A tryptophan on one of the target's helices marks this site on a DUF1367 family protein, with valines and phenylalanines nearby, strands to one side and a charged helix to the other. The binder is a 67-residue, three-helix miniprotein.

Target: MTKLVLTRSEEGKLCGLDAKAERAYAKFKAAVSKLMPGETLAFSYRLPRSPKHHAYFFKKLSVLLERQEVVRDMDKLREWLIVGAGFVDYYFGADGQMHAKPKSMAFDEMEETEFAELHRAVDEFLYTERAQAFLWPQLTPQQRWNCVESFMLEVQR

Starting binder: MSEQERLLAEARRLLREVYERKRRGEISYDEAVIEFVRIVAYFEIAGGDRINNRVLRKALREAIREL

Predicted starting complex, target first:
Amino acid sequence: MTKLVLTRSEEGKLCGLDAKAERAYAKFKAAVSKLMPGETLAFSYRLPRSPKHHAYFFKKLSVLLERQEVVRDMDKLREWLIVGAGFVDYYFGADGQMHAKPKSMAFDEMEETEFAELHRAVDEFLYTERAQAFLWPQLTPQQRWNCVESFMLEVQR
Amino acid sequence: MSEQERLLAEARRLLREVYERKRRGEISYDEAVIEFVRIVAYFEIAGGDRINNRVLRKALREAIREL
């Protein structure tokens, strides 16, 4: 089931947040236009995740991606951070072994309160020796801490 | 030392840390297994082509066996 995420264009028109959302919006509008007298269409809505908070988090990931070379792909870095921060779903694979996967950050699966908690946990994880040793294995502990502090300051700008 | 060797050594070091926490009574058997799986998962995610996942899963099985 596809969820509809709406925003307003620079011209003030209601539109989908991205290409997928535009398709969902078109389908919604078509469904509304087909209503016959006496028919109903039910829907619900949620308050949006903070766009500013969302953008800030992804700016942080972008800067981190540039500041280390162990994880070279944005999607992998994001997933690694989520798993490292403990936001994990465990399951048994077809091999009979336990596996872990990152929890979804999709707008339709994570609202602002949960997202804020995840962001806080990711920050905490980045300040751990474990995360720092992984990202900068060639550096000393002090150099690693300096990397994290410098990175966090840059992101705030 | 190759990047794979370094990553595997780091994974084994972290697994050993969890083992020691369990041995000291700081965490339970189930908690240690969960932590082992999480550690292996983020090496699997981050390592991509640079680490052999079969070797990672072997290390995981060995760590669980030693608990």

Every structure here, and every gain, loss or neutral effect, is computed rather than measured. The binder's second helix lies across target Trp80 and Val83 and reaches the strands carrying Tyr90 and Met98. Its first helix faces target Glu129 and Arg130, and its third meets target Gln97. Below, substituted residues are always the binder's, and the partners they touch are the target's.

The first round combines p.Arg13Lys, p.Val37Phe, p.Phe43Tyr and p.Arg50His. Arg13 forms a salt bridge with Glu129, Val37 packs against Tyr90, Met98 and His99, Phe43 meets Phe134, and Arg50 hydrogen-bonds to the Val70 backbone. The variant shows greatly reduced predicted binding and is dropped. It has no reliable pose to inspect, though a phenyl ring may be too large for position 37.

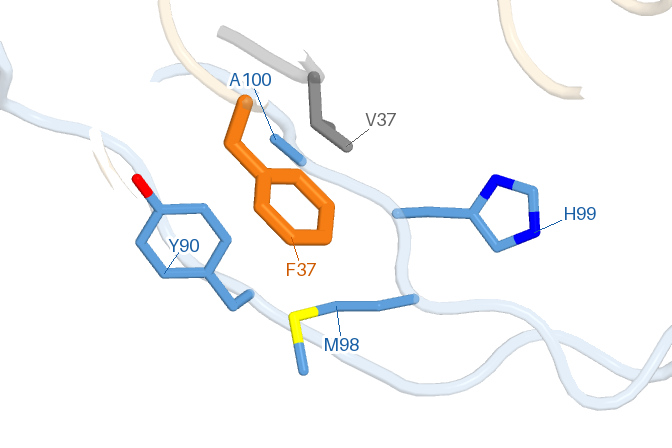
The p.Val37Phe substitution beside target Tyr90, Met98, His99 and Ala100, with the old side chain gray, the new one orange and target residues blue. Throughout, dashed lines are the polar contacts of just the one model drawn; the discussion ignores those that don't recur across predictions.

Next come p.Glu3Asp, p.Glu35His, p.Phe43Ile and p.Arg57His. Glu3 grazes Arg72, Glu35 pairs with Arg130, Phe43 rests on Phe134, and Arg57 hydrogen-bonds to Gln97 and the Met98 backbone. The computed effect is strongly unfavorable, so the starting design stands. The complex is again too uncertain to read, but histidine plausibly replaces neither glutamate's charge nor arginine's reach.

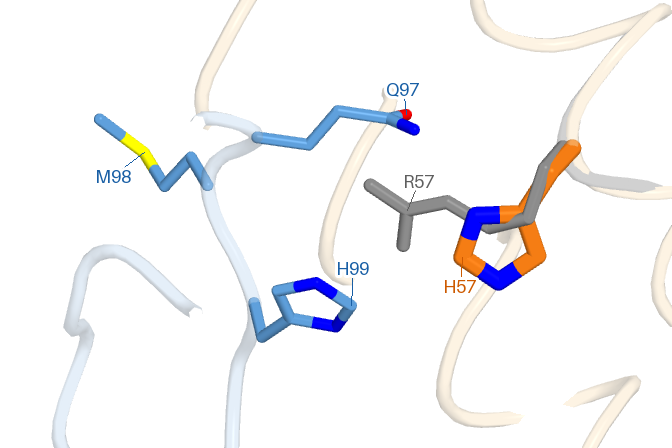
The p.Arg57His substitution, laid onto the earlier pose, with target Gln97, Met98 and His99.

Round three pairs p.Arg6His, at a residue lying against Pro137, with p.Val37Leu, facing the strands. According to the model, the pair likely diminishes binding, and it is not kept. His6 finds no lasting partner, Leu37 holds Tyr90 and Met98 but loses His99, and binder Arg57 stops packing on Gln97. Either substitution could be responsible.

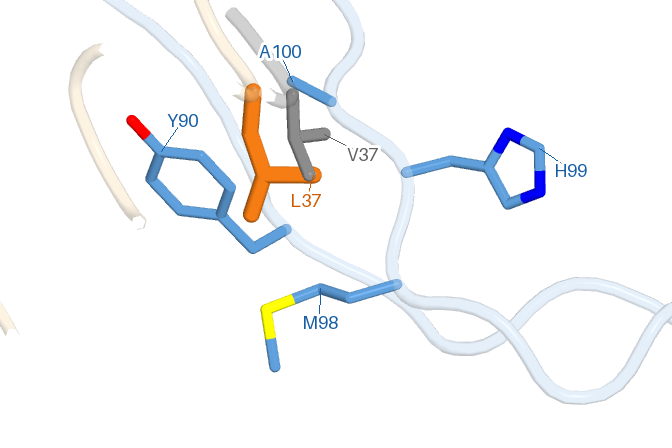
The p.Val37Leu substitution with target Tyr90, Met98, His99 and Ala100.

Round four makes p.Ile34Lys alone, where isoleucine packs against Tyr90 and Met98. This variant shows greatly improved predicted binding and becomes the best design so far. Lys34 gives up Met98, still lies against Tyr90, and gains a hydrogen bond to it through the binder's backbone. No salt bridge appears, so I suspect that an unbranched, flexible side chain lets the helix settle against the tyrosine.

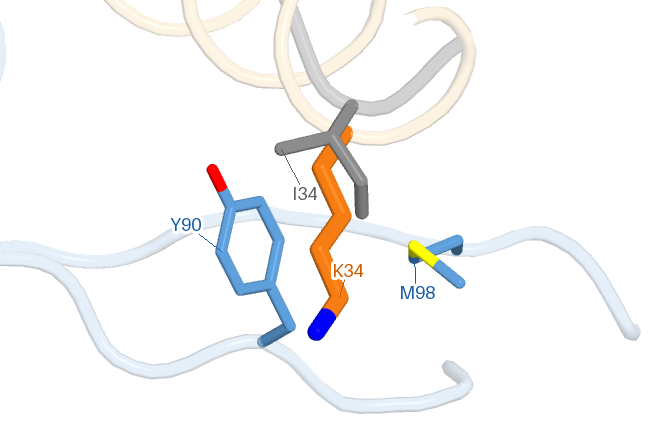
The p.Ile34Lys substitution with target Tyr90 and Met98.

Onto that design go p.Phe43Trp and p.Ile45Lys. Phe43 touches Phe134, while Ile45 nestles among Lys76, Glu79, Trp80 and Val83. The predicted effect is strongly unfavorable, and both are discarded. No dependable pose emerges; burying a charge beside Trp80 could be costly, as could the larger ring at 43.

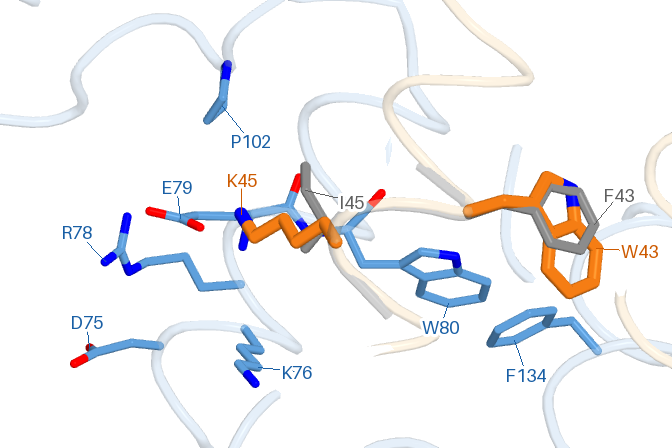
The p.Ile45Lys and p.Phe43Trp substitutions, laid onto the earlier pose, with target residues including Lys76, Glu79, Trp80 and Phe134.

Round six tries p.Glu3Met, at a first-helix position that now has no stable partner. The model suggests that it weakens binding, so glutamate stays. Methionine finds no stable partner either, and the contacts do not explain the loss.

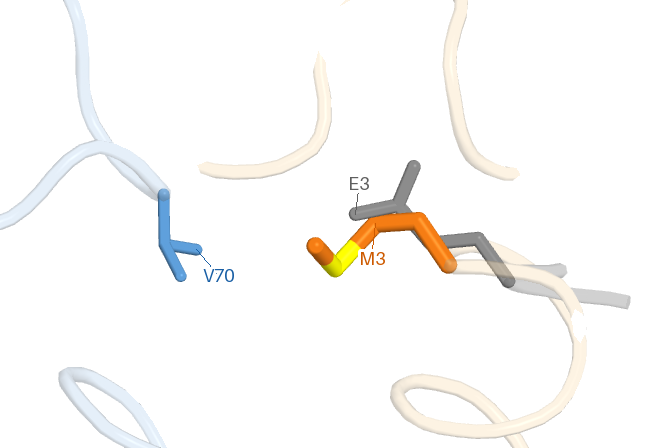
The p.Glu3Met substitution with target Val70.

Round seven joins p.Val37Asn to p.Arg57Trp. Val37 now covers Tyr90, Met98, His99 and Ala100, and Arg57 bonds to Gln97 and the Met98 backbone. The variant shows sharply reduced predicted binding and is set aside. Without a trustworthy pose I can only infer that a polar amide suits the largely nonpolar patch poorly, or that tryptophan cannot supply arginine's hydrogen bonds.

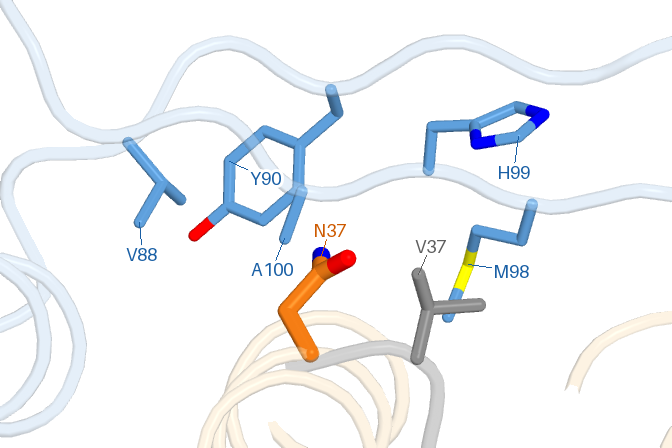
The p.Val37Asn substitution with target Val88, Tyr90, Met98, His99 and Ala100.

Round eight tests p.Tyr42Trp, where tyrosine sits centrally against Trp80, Val83 and Arg130. Its computed effect is strongly unfavorable, and it is not kept. The binder adopts a different pose, with Trp42 making no lasting contact. The indole probably exceeds the space available.

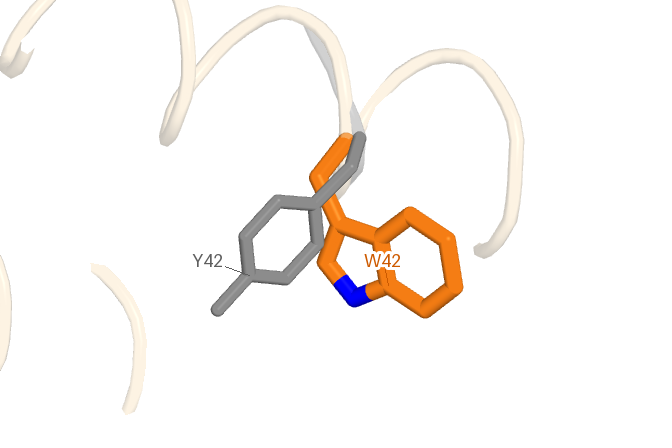
The p.Tyr42Trp substitution, with the old binder laid onto the new pose and no target residue near enough to draw.

Round nine brings p.Val37Thr, p.Arg38Ile, p.Phe43Leu and p.Arg61Gln. Val37 lies on the strands, Arg38 hydrogen-bonds to the backbone of Val83 and Gly84, Phe43 meets Phe134, and Arg61 brushes Gln97. By the model's estimate the set likely diminishes binding, and it is dropped. Thr37 and Leu43 keep their partners, and Gln61 packs on Gln97. Ile38 packs against Val83, Val88 and Tyr90 but cannot donate side-chain hydrogen bonds, and binder Lys34 loses its bond to Tyr90. Those missing bonds are the likeliest cost.

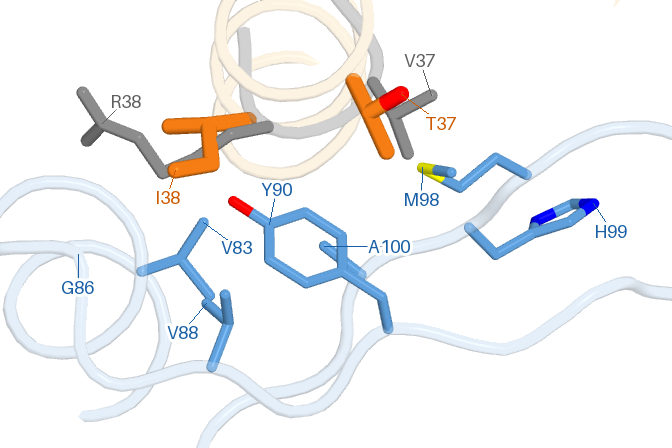
The p.Arg38Ile and p.Val37Thr substitutions with target residues including Val83, Val88, Tyr90 and Met98.

Round ten combines p.Leu14Phe, at a residue resting on Arg130, with p.Tyr42Leu, beside Trp80, Val83 and Arg130. The variant shows improved predicted binding and becomes the best design so far. Phe14 keeps the Arg130 contact. Leu42 packs against Trp80, Val83 and Phe125, and its backbone hydrogen-bonds to Trp80. Binder Glu35 regains its starting salt bridge with Arg130, although binder Glu17 comes close to the like-charged Glu129. Given the tryptophan result, a smaller side chain may seat better at 42, but Phe14 could share the credit.

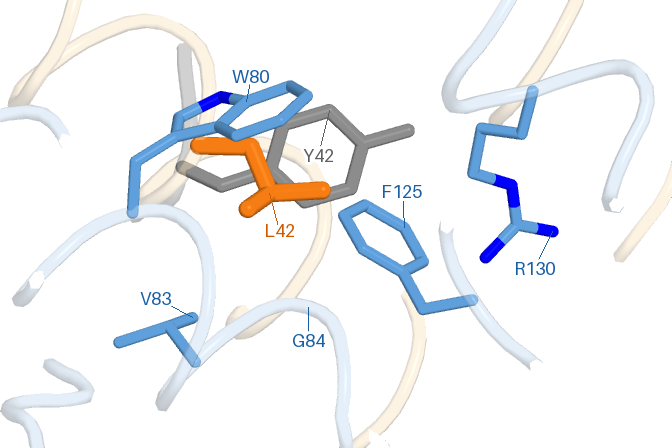
The p.Tyr42Leu substitution with target Trp80, Val83, Gly84, Phe125 and Arg130.

Next is p.Arg50Ile, in a binder loop where arginine packs on Val70 and bonds to its backbone. The predicted effect is essentially null, so arginine stays. Ile50 makes no stable contact, which suggests that this peripheral hydrogen bond is worth little.

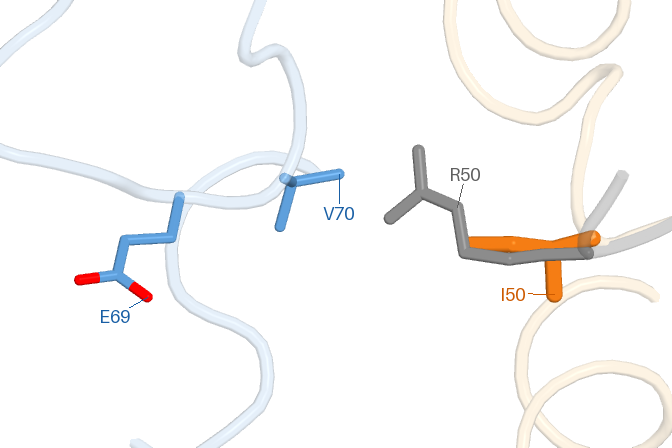
The p.Arg50Ile substitution with target Glu69 and Val70.

Round twelve makes p.Lys34Gln, p.Glu35Leu, p.Arg38Ala and p.Arg61Lys. The old residues engage Tyr90, Arg130, the Val83 and Gly84 backbone, and Gln97, respectively. The model indicates a large loss of binding, and none is retained. Gln34 preserves the Tyr90 contacts, but Leu35, Ala38 and Lys61 only graze the target. Losing both the salt bridge at 35 and the hydrogen bonds at 38 probably matters most.

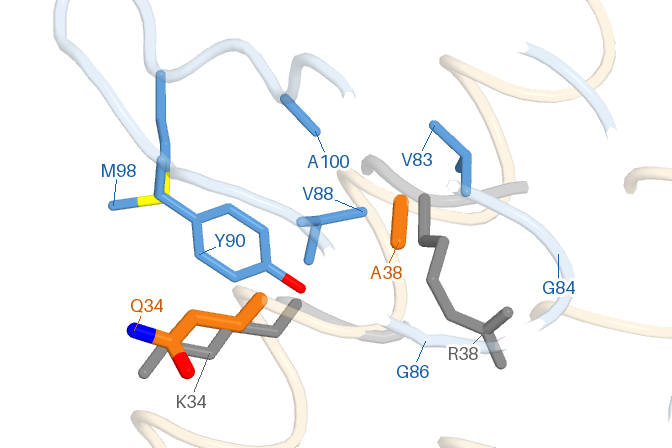
The p.Arg38Ala and p.Lys34Gln substitutions with target residues including Val83, Gly84 and Tyr90.

Round thirteen introduces p.Arg13Asp, p.Glu35Met, p.Arg38Met and p.Ile39Val. Arg13 pairs with Glu129, Glu35 and Ile39 meet Arg130, and Arg38 bonds to the target backbone. The variant shows greatly reduced predicted binding and is discarded. The pose shifts, Met38 lands on Met98, the other three lose steady contact, and binder Leu42 loses its bond to Trp80. Removing two salt bridges and the hydrogen-bond donor at 38 together may leave too little to hold the binder in register.

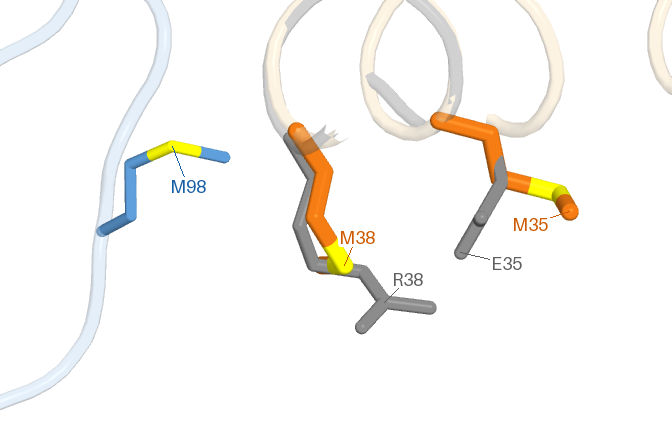
The p.Arg38Met and p.Glu35Met substitutions, with the old binder laid onto the new pose, beside target Met98.

Round fourteen tries p.Glu17Gln, p.Lys34Gln, p.Arg38Gln and p.Ile45Val. Glu17 sits near Glu129, Lys34 on Tyr90, Arg38 at Val83 and Gly84, and Ile45 against the Trp80 helix. The computed effect is about null, leaving the best design so far in place. Gln17 hydrogen-bonds to Glu129, Gln34 keeps the Tyr90 contacts, and Gln38 keeps both bonds to the target backbone. Val45 no longer reaches Val83, and binder Leu42 loses its bond to Trp80. Gains and losses may cancel, but positive charge looks dispensable at 34 and 38.

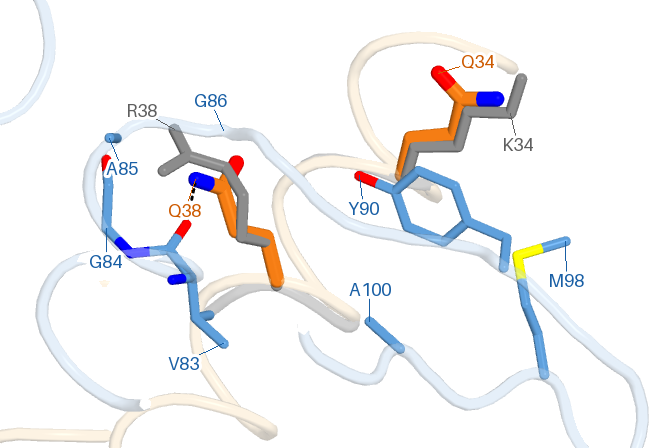
The p.Arg38Gln and p.Lys34Gln substitutions with target residues including Val83, Gly84 and Tyr90.

Round fifteen pairs p.Arg38Gln with p.Arg50Leu, replacing arginines that bond to the target backbone at Val83 and Gly84 and at Val70. According to the model, binding likely stays about the same, and neither is adopted. Gln38 still bonds to the Val83 backbone, while Leu50 has no lasting partner. Again, a neutral donor seems sufficient at 38.

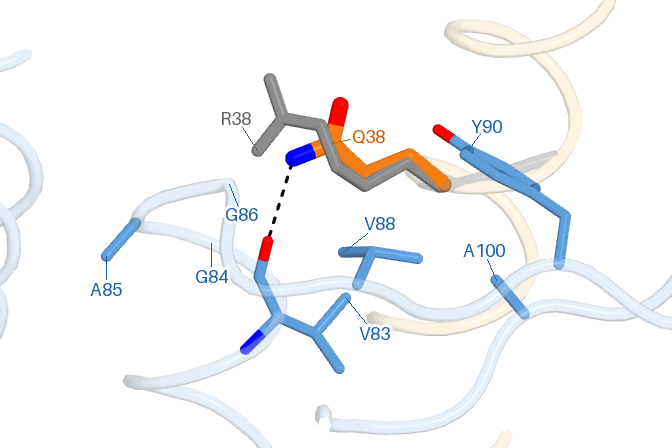
The p.Arg38Gln substitution with target residues including Val83, Gly84, Gly86 and Val88.

Round sixteen makes p.Glu17Ala, removing the carboxylate near Glu129. The variant shows essentially unchanged predicted binding and is not carried forward. Ala17 makes no steady contact, so any repulsion there was presumably mild.

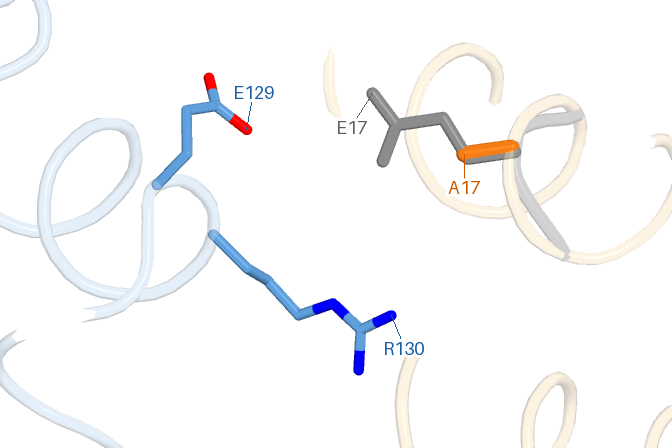
The p.Glu17Ala substitution with target Glu129 and Arg130.

Round seventeen combines p.Glu10Ser, p.Phe43Tyr, p.Ala46Gly and p.Arg50Ile. Glu10 grazes Ala133, Phe43 meets Phe134, Ala46 packs against Trp80 and Phe134, and Arg50 holds Val70. The predicted effect is favorable, and all four are kept. Ser10 and Tyr43 make the same contacts as before, Gly46 lightly touches Val70, Val71, Trp80 and Phe134, and Ile50 now packs on Val70. Binder Arg6 gains Gln138, and binder Leu7 gains Phe134 and Pro137. Perhaps glycine lets this end of the binder draw closer, but no substitution can be singled out, and p.Arg50Ile alone was neutral.

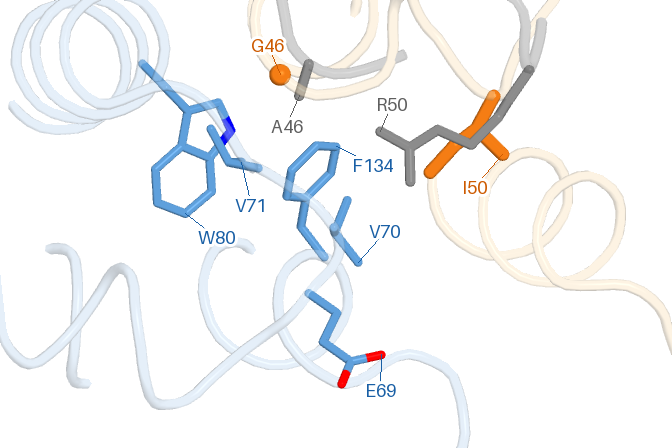
The p.Ala46Gly and p.Arg50Ile substitutions with target Glu69, Val70, Val71, Trp80 and Phe134.

That design is the best overall, with a confidently modelled interface and much better predicted binding than the start. It carries p.Glu10Ser, p.Leu14Phe, p.Ile34Lys, p.Tyr42Leu, p.Phe43Tyr, p.Ala46Gly and p.Arg50Ile.

Final binder: MSEQERLLASARRFLREVYERKRRGEISYDEAVKEFVRIVALYEIGGGDIINNRVLRKALREAIREL

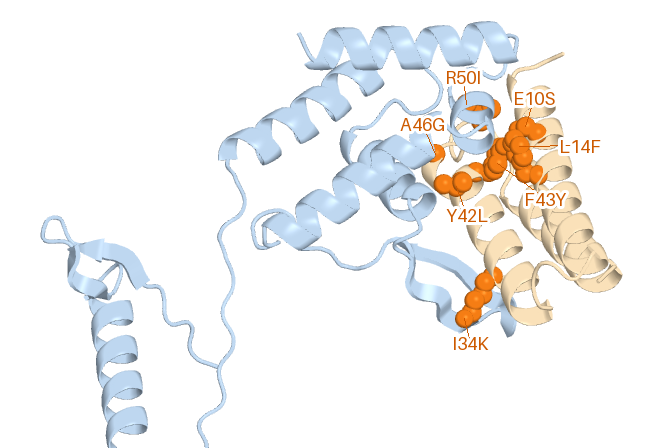
The final complex, target pale blue and binder pale orange, with side chains that differ from the start as orange spheres.

For this target, the predictions favor an interface built on the binder's second helix. Position 34 does well with lysine, and apparently glutamine, against target Tyr90, and 37 with a compact valine on the strands. Position 38 wants a hydrogen-bond donor, arginine or glutamine, for the target backbone at Val83 and Gly84. Around target Trp80 and Phe134, the favored combination is leucine at 42, phenylalanine or tyrosine at 43, a branched nonpolar residue at 45 and a very small one at 46.

Binder Arg13, Glu35 and Arg57 are worth keeping for target Glu129, Arg130 and Gln97, although they were only ever replaced alongside other residues. Positions 17 and 50 appear tolerant. The clearest thing to avoid is tryptophan at 42. On evidence from combined substitutions, the predictions also disfavor larger or more polar residues at 37, lysine at 45 and nonpolar residues at 35 and 38.